# Designing a minibinder for a SnoaL-like protein

The site on this SnoaL-like protein from Pseudomonadota poses a problem of mixed chemistry. Aromatic and aliphatic side chains lie close to helix lysines and a loop aspartate, so a binder has to cover greasy surface while accommodating nearby charges. The binder here is a helical miniprotein of 94 residues. All structures and effects on binding described below are computed, not measured.

Target sequence: MTATIQELWTIYADAWRDVSPEERQRLLDACLVDDVTFTSPDNNDQGIANFIPVLEKFQKTFPGAYFETTDLIVQNNQSLATWAMTDRAGTVLLNGHSYARYGEQGRIVHLAGFWQV

Starting binder sequence: MDPAEILERLAREGIEEALAFFERDGERNERELRALGYSPWQVENLRRYLRSIREALAEGDAESRRRVRNILLMIKWQFDIDDEEVDRLLERFA

The predicted pose of the binder on its target:
Amino acid sequence: MTATIQELWTIYADAWRDVSPEERQRLLDACLVDDVTFTSPDNNDQGIANFIPVLEKFQKTFPGAYFETTDLIVQNNQSLATWAMTDRAGTVLLNGHSYARYGEQGRIVHLAGFWQV
Amino acid sequence: MDPAEILERLAREGIEEALAFFERDGERNERELRALGYSPWQVENLRRYLRSIREALAEGDAESRRRVRNILLMIKWQFDIDDEEVDRLLERFA
Repeated sequence: MTATIQELWTIYADAWRDVSPEERQRLLDACLVDDVTFTSPDNNDQGIANFIPVLEKFQKTFPGAYFETTDLIVQNNQSLATWAMTDRAGTVLLNGHSYARYGEQGRIVHLAGFWQV
Repeated sequence: MDPAEILERLAREGIEEALAFFERDGERNERELRALGYSPWQVENLRRYLRSIREALAEGDAESRRRVRNILLMIKWQFDIDDEEVDRLLERFA
């Protein structure tokens, strides 16, 4: 079974949730290449190992929060997501967008996040 | 300087003084933040976050106060701040 871009994006969004370190690693390995590049207003780095602390700090700051995908446009080997950063109580804290590029074996090779507060 | 000092200034003296403290010697402040490992982009985003707090405080309604809390949490997250005075500041917008 080959995961679709929609399925890979869902796995990626789930990796931001309050999950165990083991589950987070499993989710990230399933949707990202090991040397994934990621950039945002606050980050510009490479590698799943460097990305994990970003996700851990998110949960430390916003316990139980998550990113709800409210729209996903898929085009060739790319996607553009619209998302709502949502707290445990269901309140939307921030809306933003994320670009992803998918490699030949399906997994995400580059992520770019866009948001303003 | 570090980002916690800016938020401590906000807690003690208000948003205008925090912005003035941050912007008074922008080149030096950028150098010091860069020395701590923050990119030029992160320094600019800190400025934008502080200005967004000022805008939300000027609006003054309940929704705008929740927005202030959310922006403070974003700064805390992005700059890895663990500071008791900042935590007390957040409680003021709970």

The binder's fourth helix initially faces target Pro41, Asp42 and the chain end at Gln116 and Val117. Its fifth helix runs across target Lys57, Phe58, Thr61, Phe62, Leu93 and Leu94. Each trial is compared with the baseline, the best design up to that point. Edited residues always belong to the binder.

## The face of the fifth helix

Trial 1 puts aspartate in place of Asn70 and asparagine in place of Gln78, which is expected to hurt badly. In the baseline, Asn70 rests on target Leu93 and Gln78 hydrogen-bonds to target Asp42. The variant yields no dependable model of the complex. A charge beside a leucine and a shorter reach toward the aspartate are both plausible costs.

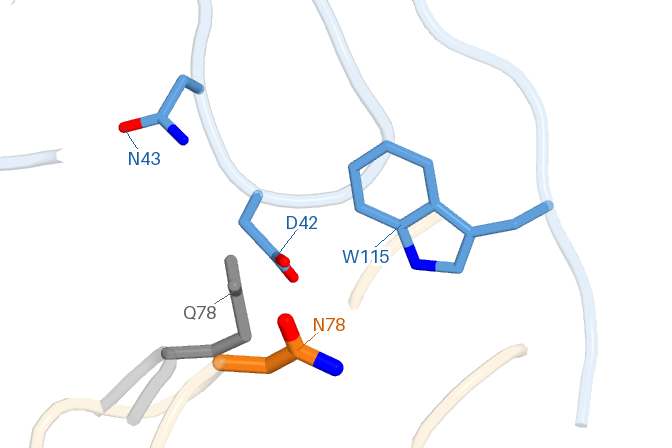
Asparagine in place of binder Gln78 near target Asp42, Asn43 and Trp115, with the old side chain gray, the new one orange and target residues blue. Dashes in these pictures mark polar contacts in a single prediction; the discussion ignores those that don't recur across predictions.

Trial 2 combines glutamate in place of Ala11, phenylalanine in place of Trp77 and alanine in place of Leu89. The set is expected to hurt. Trp77 lies against target Trp16, Lys57, Phe58, Thr61 and Phe62 and hydrogen-bonds to the backbone of target Val54. The other positions have no stable contact with the target, though they could matter to the binder's fold. With the variant's placement uncertain, the cause stays open.

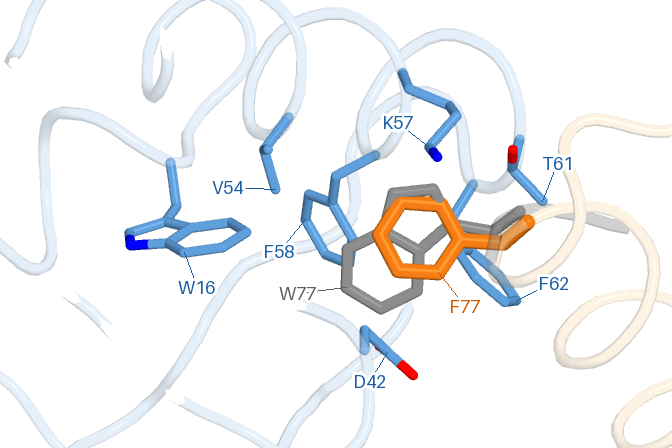
Phenylalanine in place of binder Trp77, among target Trp16, Val54, Lys57, Phe58, Thr61 and Phe62.

In trial 3, serine in place of Arg48, tryptophan in place of Tyr49 and methionine in place of Trp77 are expected to hurt severely. Arg48 normally touches target Gln116, while Tyr49 hydrogen-bonds to target Asp42 and leans on target Val117. Those contacts and the broad Trp77 patch are all altered at once, and no reliable binding arrangement emerges.

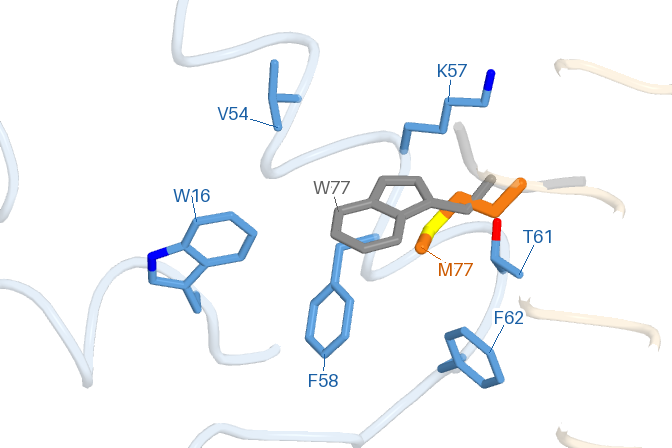
Methionine in place of binder Trp77, beside target Trp16, Val54, Lys57, Phe58, Thr61 and Phe62.

Trial 4 uses phenylalanine in place of both Asn70 and Trp77, and is expected to help greatly. Where Asn70 reaches only target Leu93, Phe70 also meets target Phe62, Leu94 and Val117, probably because a nonpolar ring suits this hydrophobic cluster. Phe77 covers less than tryptophan but keeps target Lys57, Phe58 and Thr61, with a backbone hydrogen bond to Lys57. The gain comes despite the loss of binder Tyr49's hydrogen bond, binder Met74's contact with target Leu94 and binder Asp80's salt bridge to target Lys57. Both edits enter the baseline.

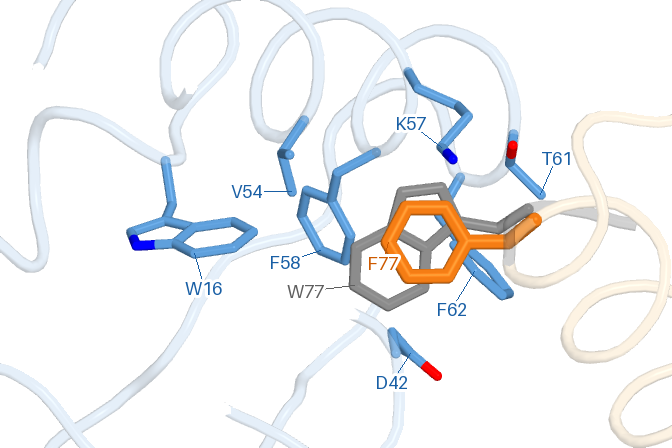
Phenylalanine in place of binder Trp77, shown with target Asp42, Val54, Lys57, Phe58, Thr61 and Phe62.

Trial 5, tryptophan in place of Phe70, is expected to hurt a great deal. Phenylalanine's fit against the cluster gives way to a complex that cannot be modelled with confidence. The larger indole may simply exceed the available space.

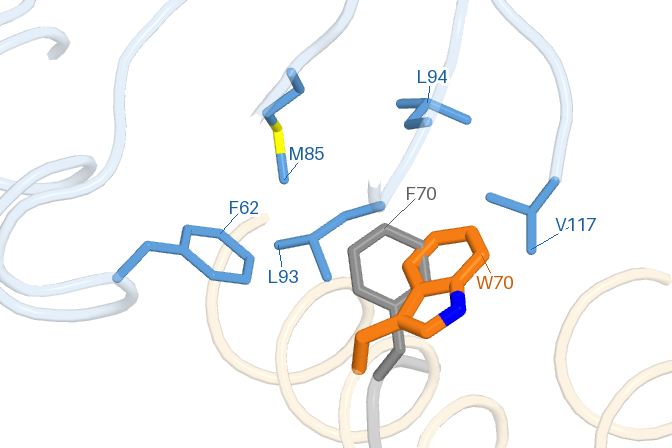
Tryptophan in place of binder Phe70, near target Phe62, Met85, Leu93, Leu94 and Val117.

## The aspartate loop and the central contacts

Valine in place of Gln42 and asparagine in place of Gln78 make up trial 6, and together are expected to hurt. Binder Gln42 hydrogen-bonds to the backbone of target Asp42, whereas valine, with no polar side-chain group, only grazes that loop. Asn78 trades packing on target Asp42 for a hydrogen bond to it, and binder Asp80 leaves target Lys57. The new bond apparently does not make up for the losses.

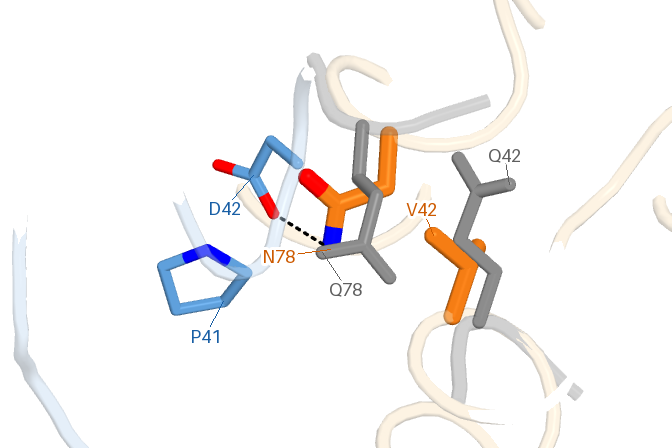
Asparagine in place of binder Gln78 and valine in place of binder Gln42, by target Pro41 and Asp42.

Trial 7 brings leucine in place of Phe70, lysine in place of Leu73 and leucine in place of Met74, with little net change expected. Both new leucines keep target Phe62 but lose target Val117. Lys73 still lies along target Thr61 and Phe62 and adds a hydrogen bond to the Thr61 backbone. Binder Phe77 gains target Val54, while binder Asp82 loses its salt bridge to target Lys60. Gains and losses may cancel, and the baseline stands.

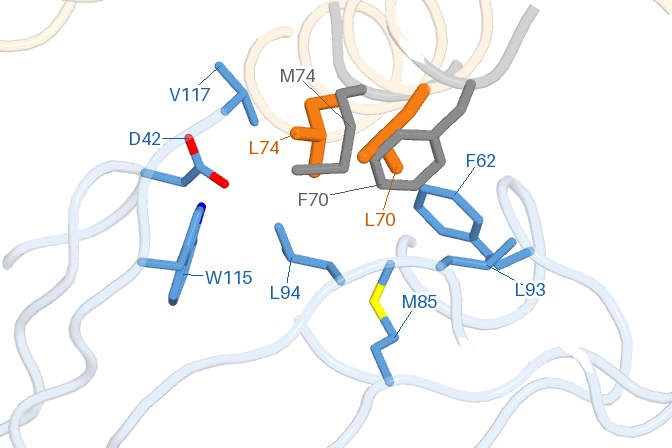
Leucine in place of binder Phe70 and Met74, near target Phe62, Met85, Leu93, Leu94, Trp115 and Val117.

With isoleucine in place of Arg48 and lysine in place of Phe77, trial 8 is expected to hurt heavily. Arg48 only brushes target Gln116, whereas Phe77 sits against the target's helix. The variant has no trustworthy placement. A positive charge between target Lys57 and Phe58 is the likelier problem, though it is not tested alone.

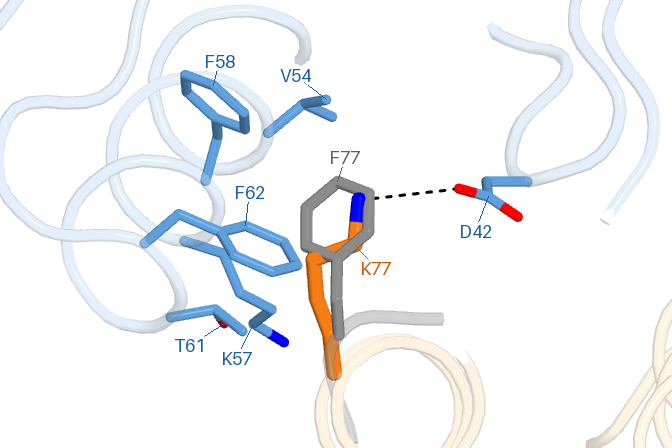
Lysine in place of binder Phe77, near target Val54, Lys57, Phe58, Thr61 and Phe62.

Trial 9 places glutamate in place of Arg51 and is expected to make essentially no difference. Neither side chain keeps contact with the target, which fits the indifference to charge. The salt bridge from binder Asp82 to target Lys60 disappears without evident cost, and the baseline is retained.

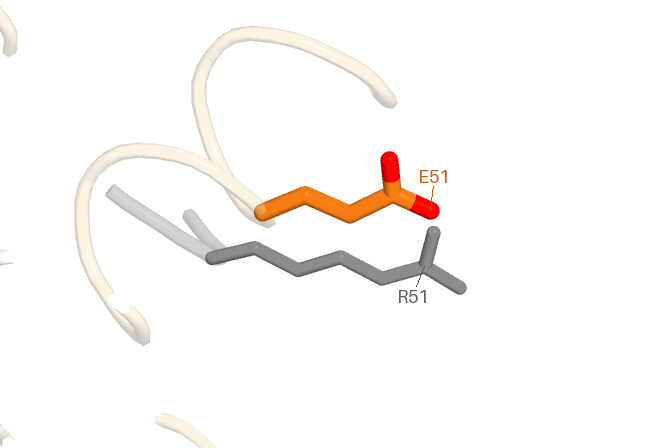
Glutamate in place of binder Arg51, with no target residue close enough to draw.

## Around the target's helix

Proline in place of Phe70, aspartate in place of Leu73 and asparagine in place of Asp80 are expected to hurt sharply in trial 10. The old residues touch the target's hydrophobic cluster, Thr61 and Phe62, and Lys57, respectively, and the new ones cannot be placed reliably. Proline tends to disrupt a helix, and aspartate is a poor partner for a phenyl ring, so either could contribute.

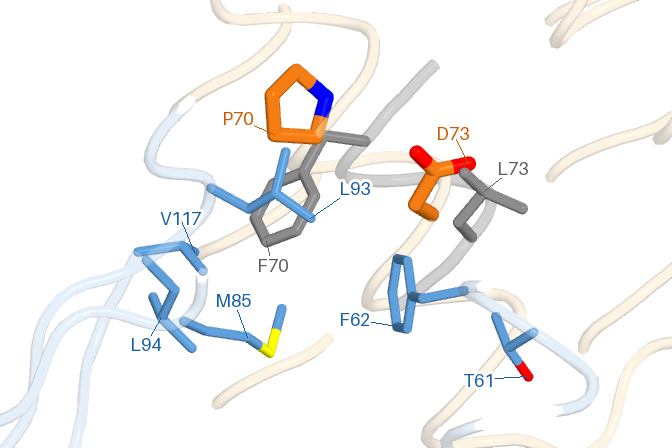
Proline in place of binder Phe70 and aspartate in place of binder Leu73, near target Thr61, Phe62, Leu93, Leu94 and Val117.

Trial 11 has tryptophan in place of Asp82, an edit expected to help. From its loop, the aspartate forms a salt bridge with target Lys60. Tryptophan instead lies across target Lys57, Lys60 and Thr61, while binder Asp80 lets go of Lys57. Lysines have long hydrocarbon stems, and covering them with a ring is probably worth more than an exposed ion pair. Trp82 joins the baseline.

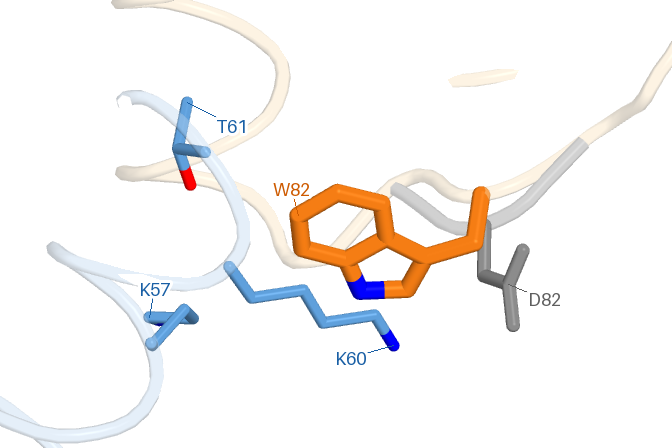
Tryptophan in place of binder Asp82, beside target Lys57, Lys60 and Thr61.

Trial 12 pairs histidine in place of Arg48 with phenylalanine in place of Leu73, and the pair is expected to hurt. His48 replaces a faint contact with target Gln116 by a hydrogen bond to the backbone of target Val117. Phe73 touches target Thr61 and Phe62 just as leucine does. These contacts do not explain the decline.

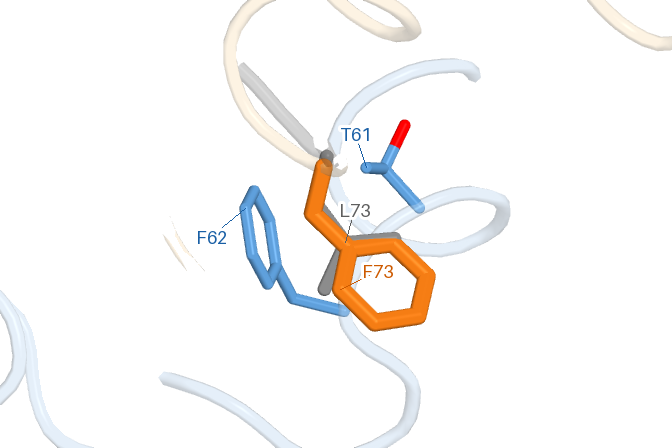
Phenylalanine in place of binder Leu73, against target Thr61 and Phe62.

## The polar margins

In trial 13, isoleucine in place of Arg67 and leucine in place of Gln78 are expected to hurt. Position 67 loses its light touch on target Val117. Leu78 still meets target Asp42 but cannot make the hydrogen bond that Gln78 has, in this baseline, with the backbone of target Pro41. Binder Phe77 also loses contact with target Asp42. Although binder Gln42, Asn45 and Tyr49 gain contacts with that aspartate, a purely nonpolar side chain may suit its surroundings poorly.

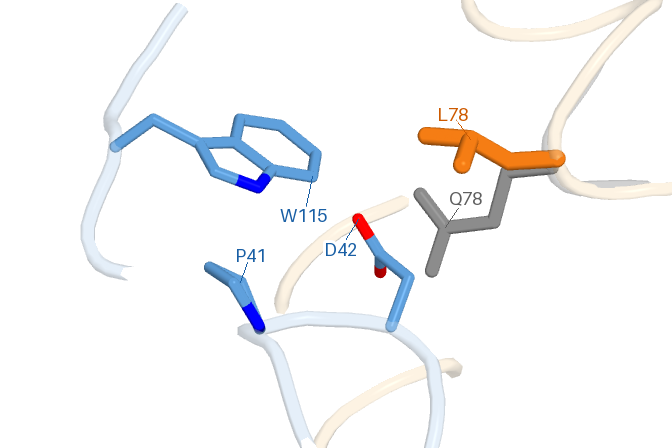
Leucine in place of binder Gln78, near target Pro41, Asp42 and Trp115.

Glycine in place of Asp80, in trial 14, is expected to leave binding about where it is. Both residues merely skim target Lys57, so the carboxylate seems dispensable. Binder Phe77 picks up target Val54 and binder Gln78 loses its hydrogen bond to the target backbone. The edit is not kept.

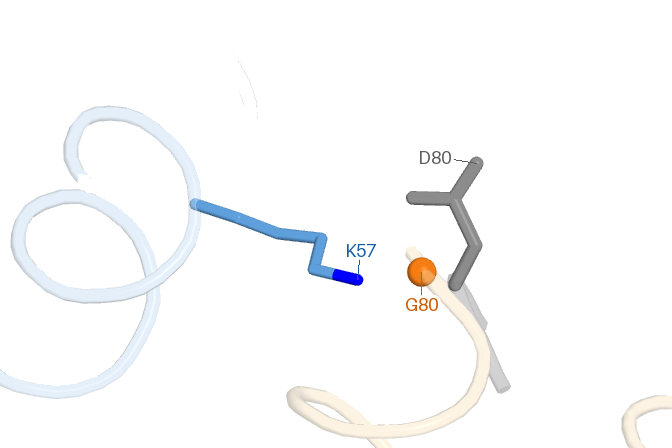
Glycine in place of binder Asp80, next to target Lys57.

## The hydrophobic cluster

Trial 15 restores asparagine in place of Phe70 and is expected to hurt greatly. Contact with target Phe62, Leu93 and Val117 shrinks to Leu93 alone, and binder Met74 shifts from target Val117 to Leu94. As a lone edit, this isolates the value of Phe70 and suggests that it supplies much of the gain in trial 4.

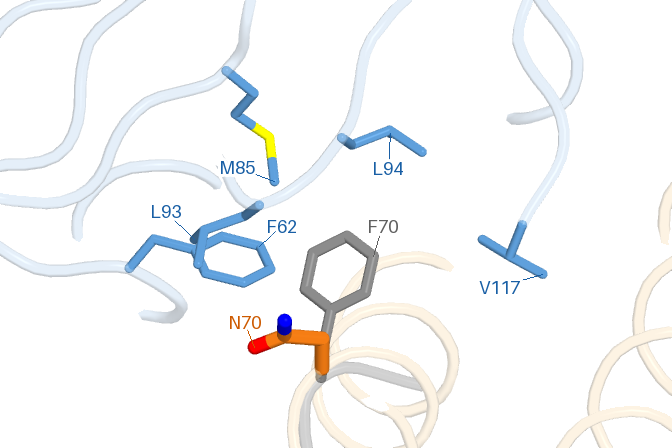
Asparagine in place of binder Phe70, near target Phe62, Met85, Leu93, Leu94 and Val117.

Trial 16 sets methionine in place of both Trp41 and Phe70, which is expected to hurt. Binder Trp41 rests on target Pro41, a contact that methionine does not hold. Met70 keeps target Phe62 and Val117 and exchanges Leu93 for Leu94. The cost could come from losing either ring.

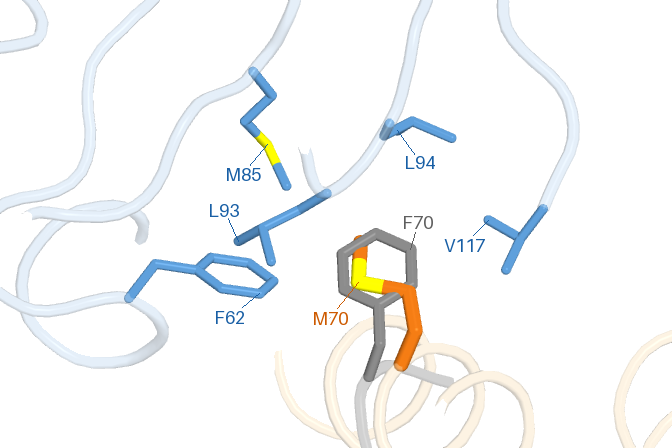
Methionine in place of binder Phe70, among target Phe62, Met85, Leu93, Leu94 and Val117.

## Between the target's Asp42 and Trp115

Trial 17 combines phenylalanine in place of Gln42, leucine in place of Asn45 and tryptophan in place of Gln78. They are expected to hurt badly. Phe42 and Trp78 both press on target Asp42, and Trp78 reaches target Trp115, but the glutamines' hydrogen bonds to the target backbone are gone. Leu45 loses a marginal contact with target Pro41, and binder Phe77 comes away from target Asp42. Crowding a carboxylate with hydrophobic groups probably strips its water without offering a replacement.

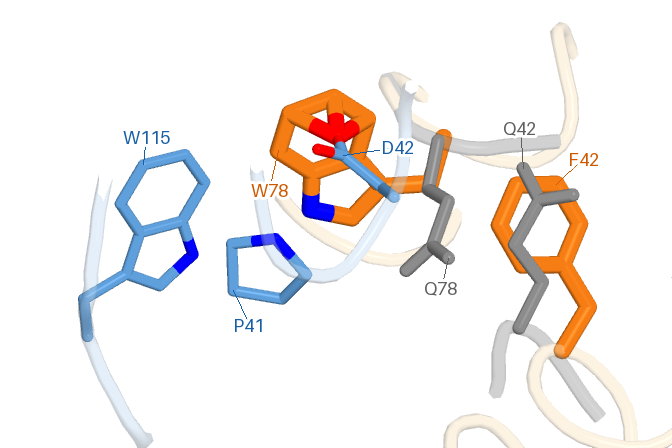
Tryptophan in place of binder Gln78 and phenylalanine in place of binder Gln42, near target Pro41, Asp42 and Trp115.

Trial 18 combines methionine in place of Leu33, glutamine in place of Asn45 and glutamate in place of Gln78. They are expected to help. Position 33 stays off the interface, and Gln45 lightly touches target Trp115 as well as Pro41. Glu78 remains against target Asp42 and gives up the bond to the Pro41 backbone for packing and a hydrogen bond with target Trp115. Binder Met74 also gains that tryptophan, while binder Phe77 loses target Asp42. Engaging Trp115 through a polar group may explain the gain, though no edit is isolated. All three are kept.

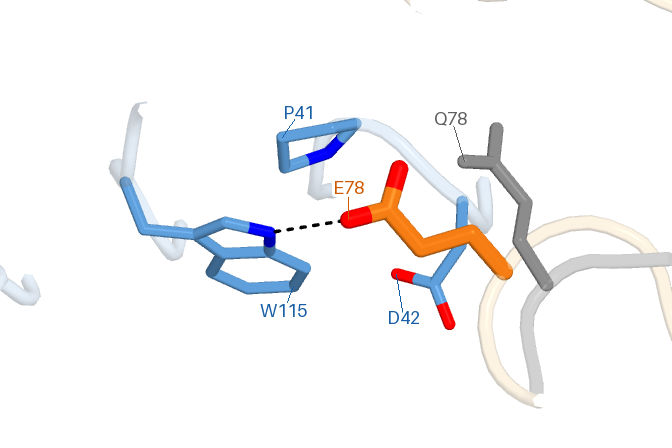
Glutamate in place of binder Gln78, near target Pro41, Asp42 and Trp115.

## The resulting interface

The design from trial 18 is the best overall, carrying Met33, Gln45, Phe70, Phe77, Glu78 and Trp82. Its interface is modelled with confidence, and it is predicted to bind far better than the starting design.

Final binder sequence: MDPAEILERLAREGIEEALAFFERDGERNEREMRALGYSPWQVEQLRRYLRSIREALAEGDAESRRRVRFILLMIKFEFDIWDEEVDRLLERFA

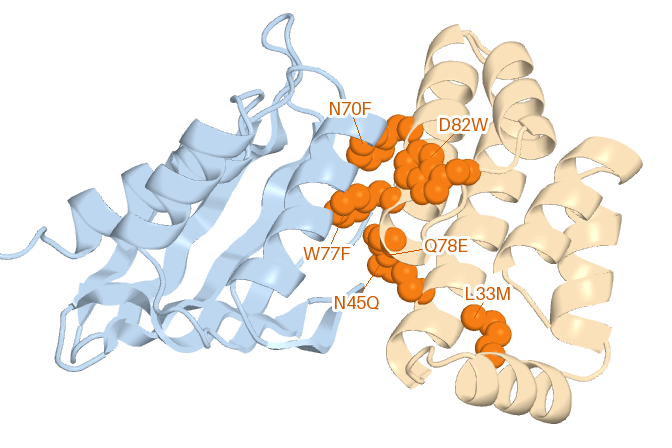
The whole final complex, with the target pale blue, the binder pale orange and side chains that differ from the start as orange spheres.

The predictions favor a hydrophobic face on the binder's fifth helix. The clearest preference is phenylalanine at binder position 70, against target Phe62, Met85, Leu93 and Val117. Tryptophan and asparagine each fare far worse there, while leucine holds level in one combination. Binder Leu73 and Met74 extend the packing over target Thr61, Phe62, Trp115 and Val117, and binder Tyr49 also rests on Val117.

Along the target's helix, the models favor rings: phenylalanine at binder position 77 against Lys57, Phe58 and Thr61, and tryptophan at 82 across Lys57, Lys60 and Thr61. Salt bridges to these lysines appear expendable. At binder position 78 they favor a polar side chain of glutamine's length, with glutamate hydrogen-bonding to target Trp115 in the best design.

On the evidence of combined edits, the choices to avoid are proline or aspartate at binder position 70, lysine or methionine at 77, asparagine at 78, and hydrophobic replacements for the polar residues around target Asp42.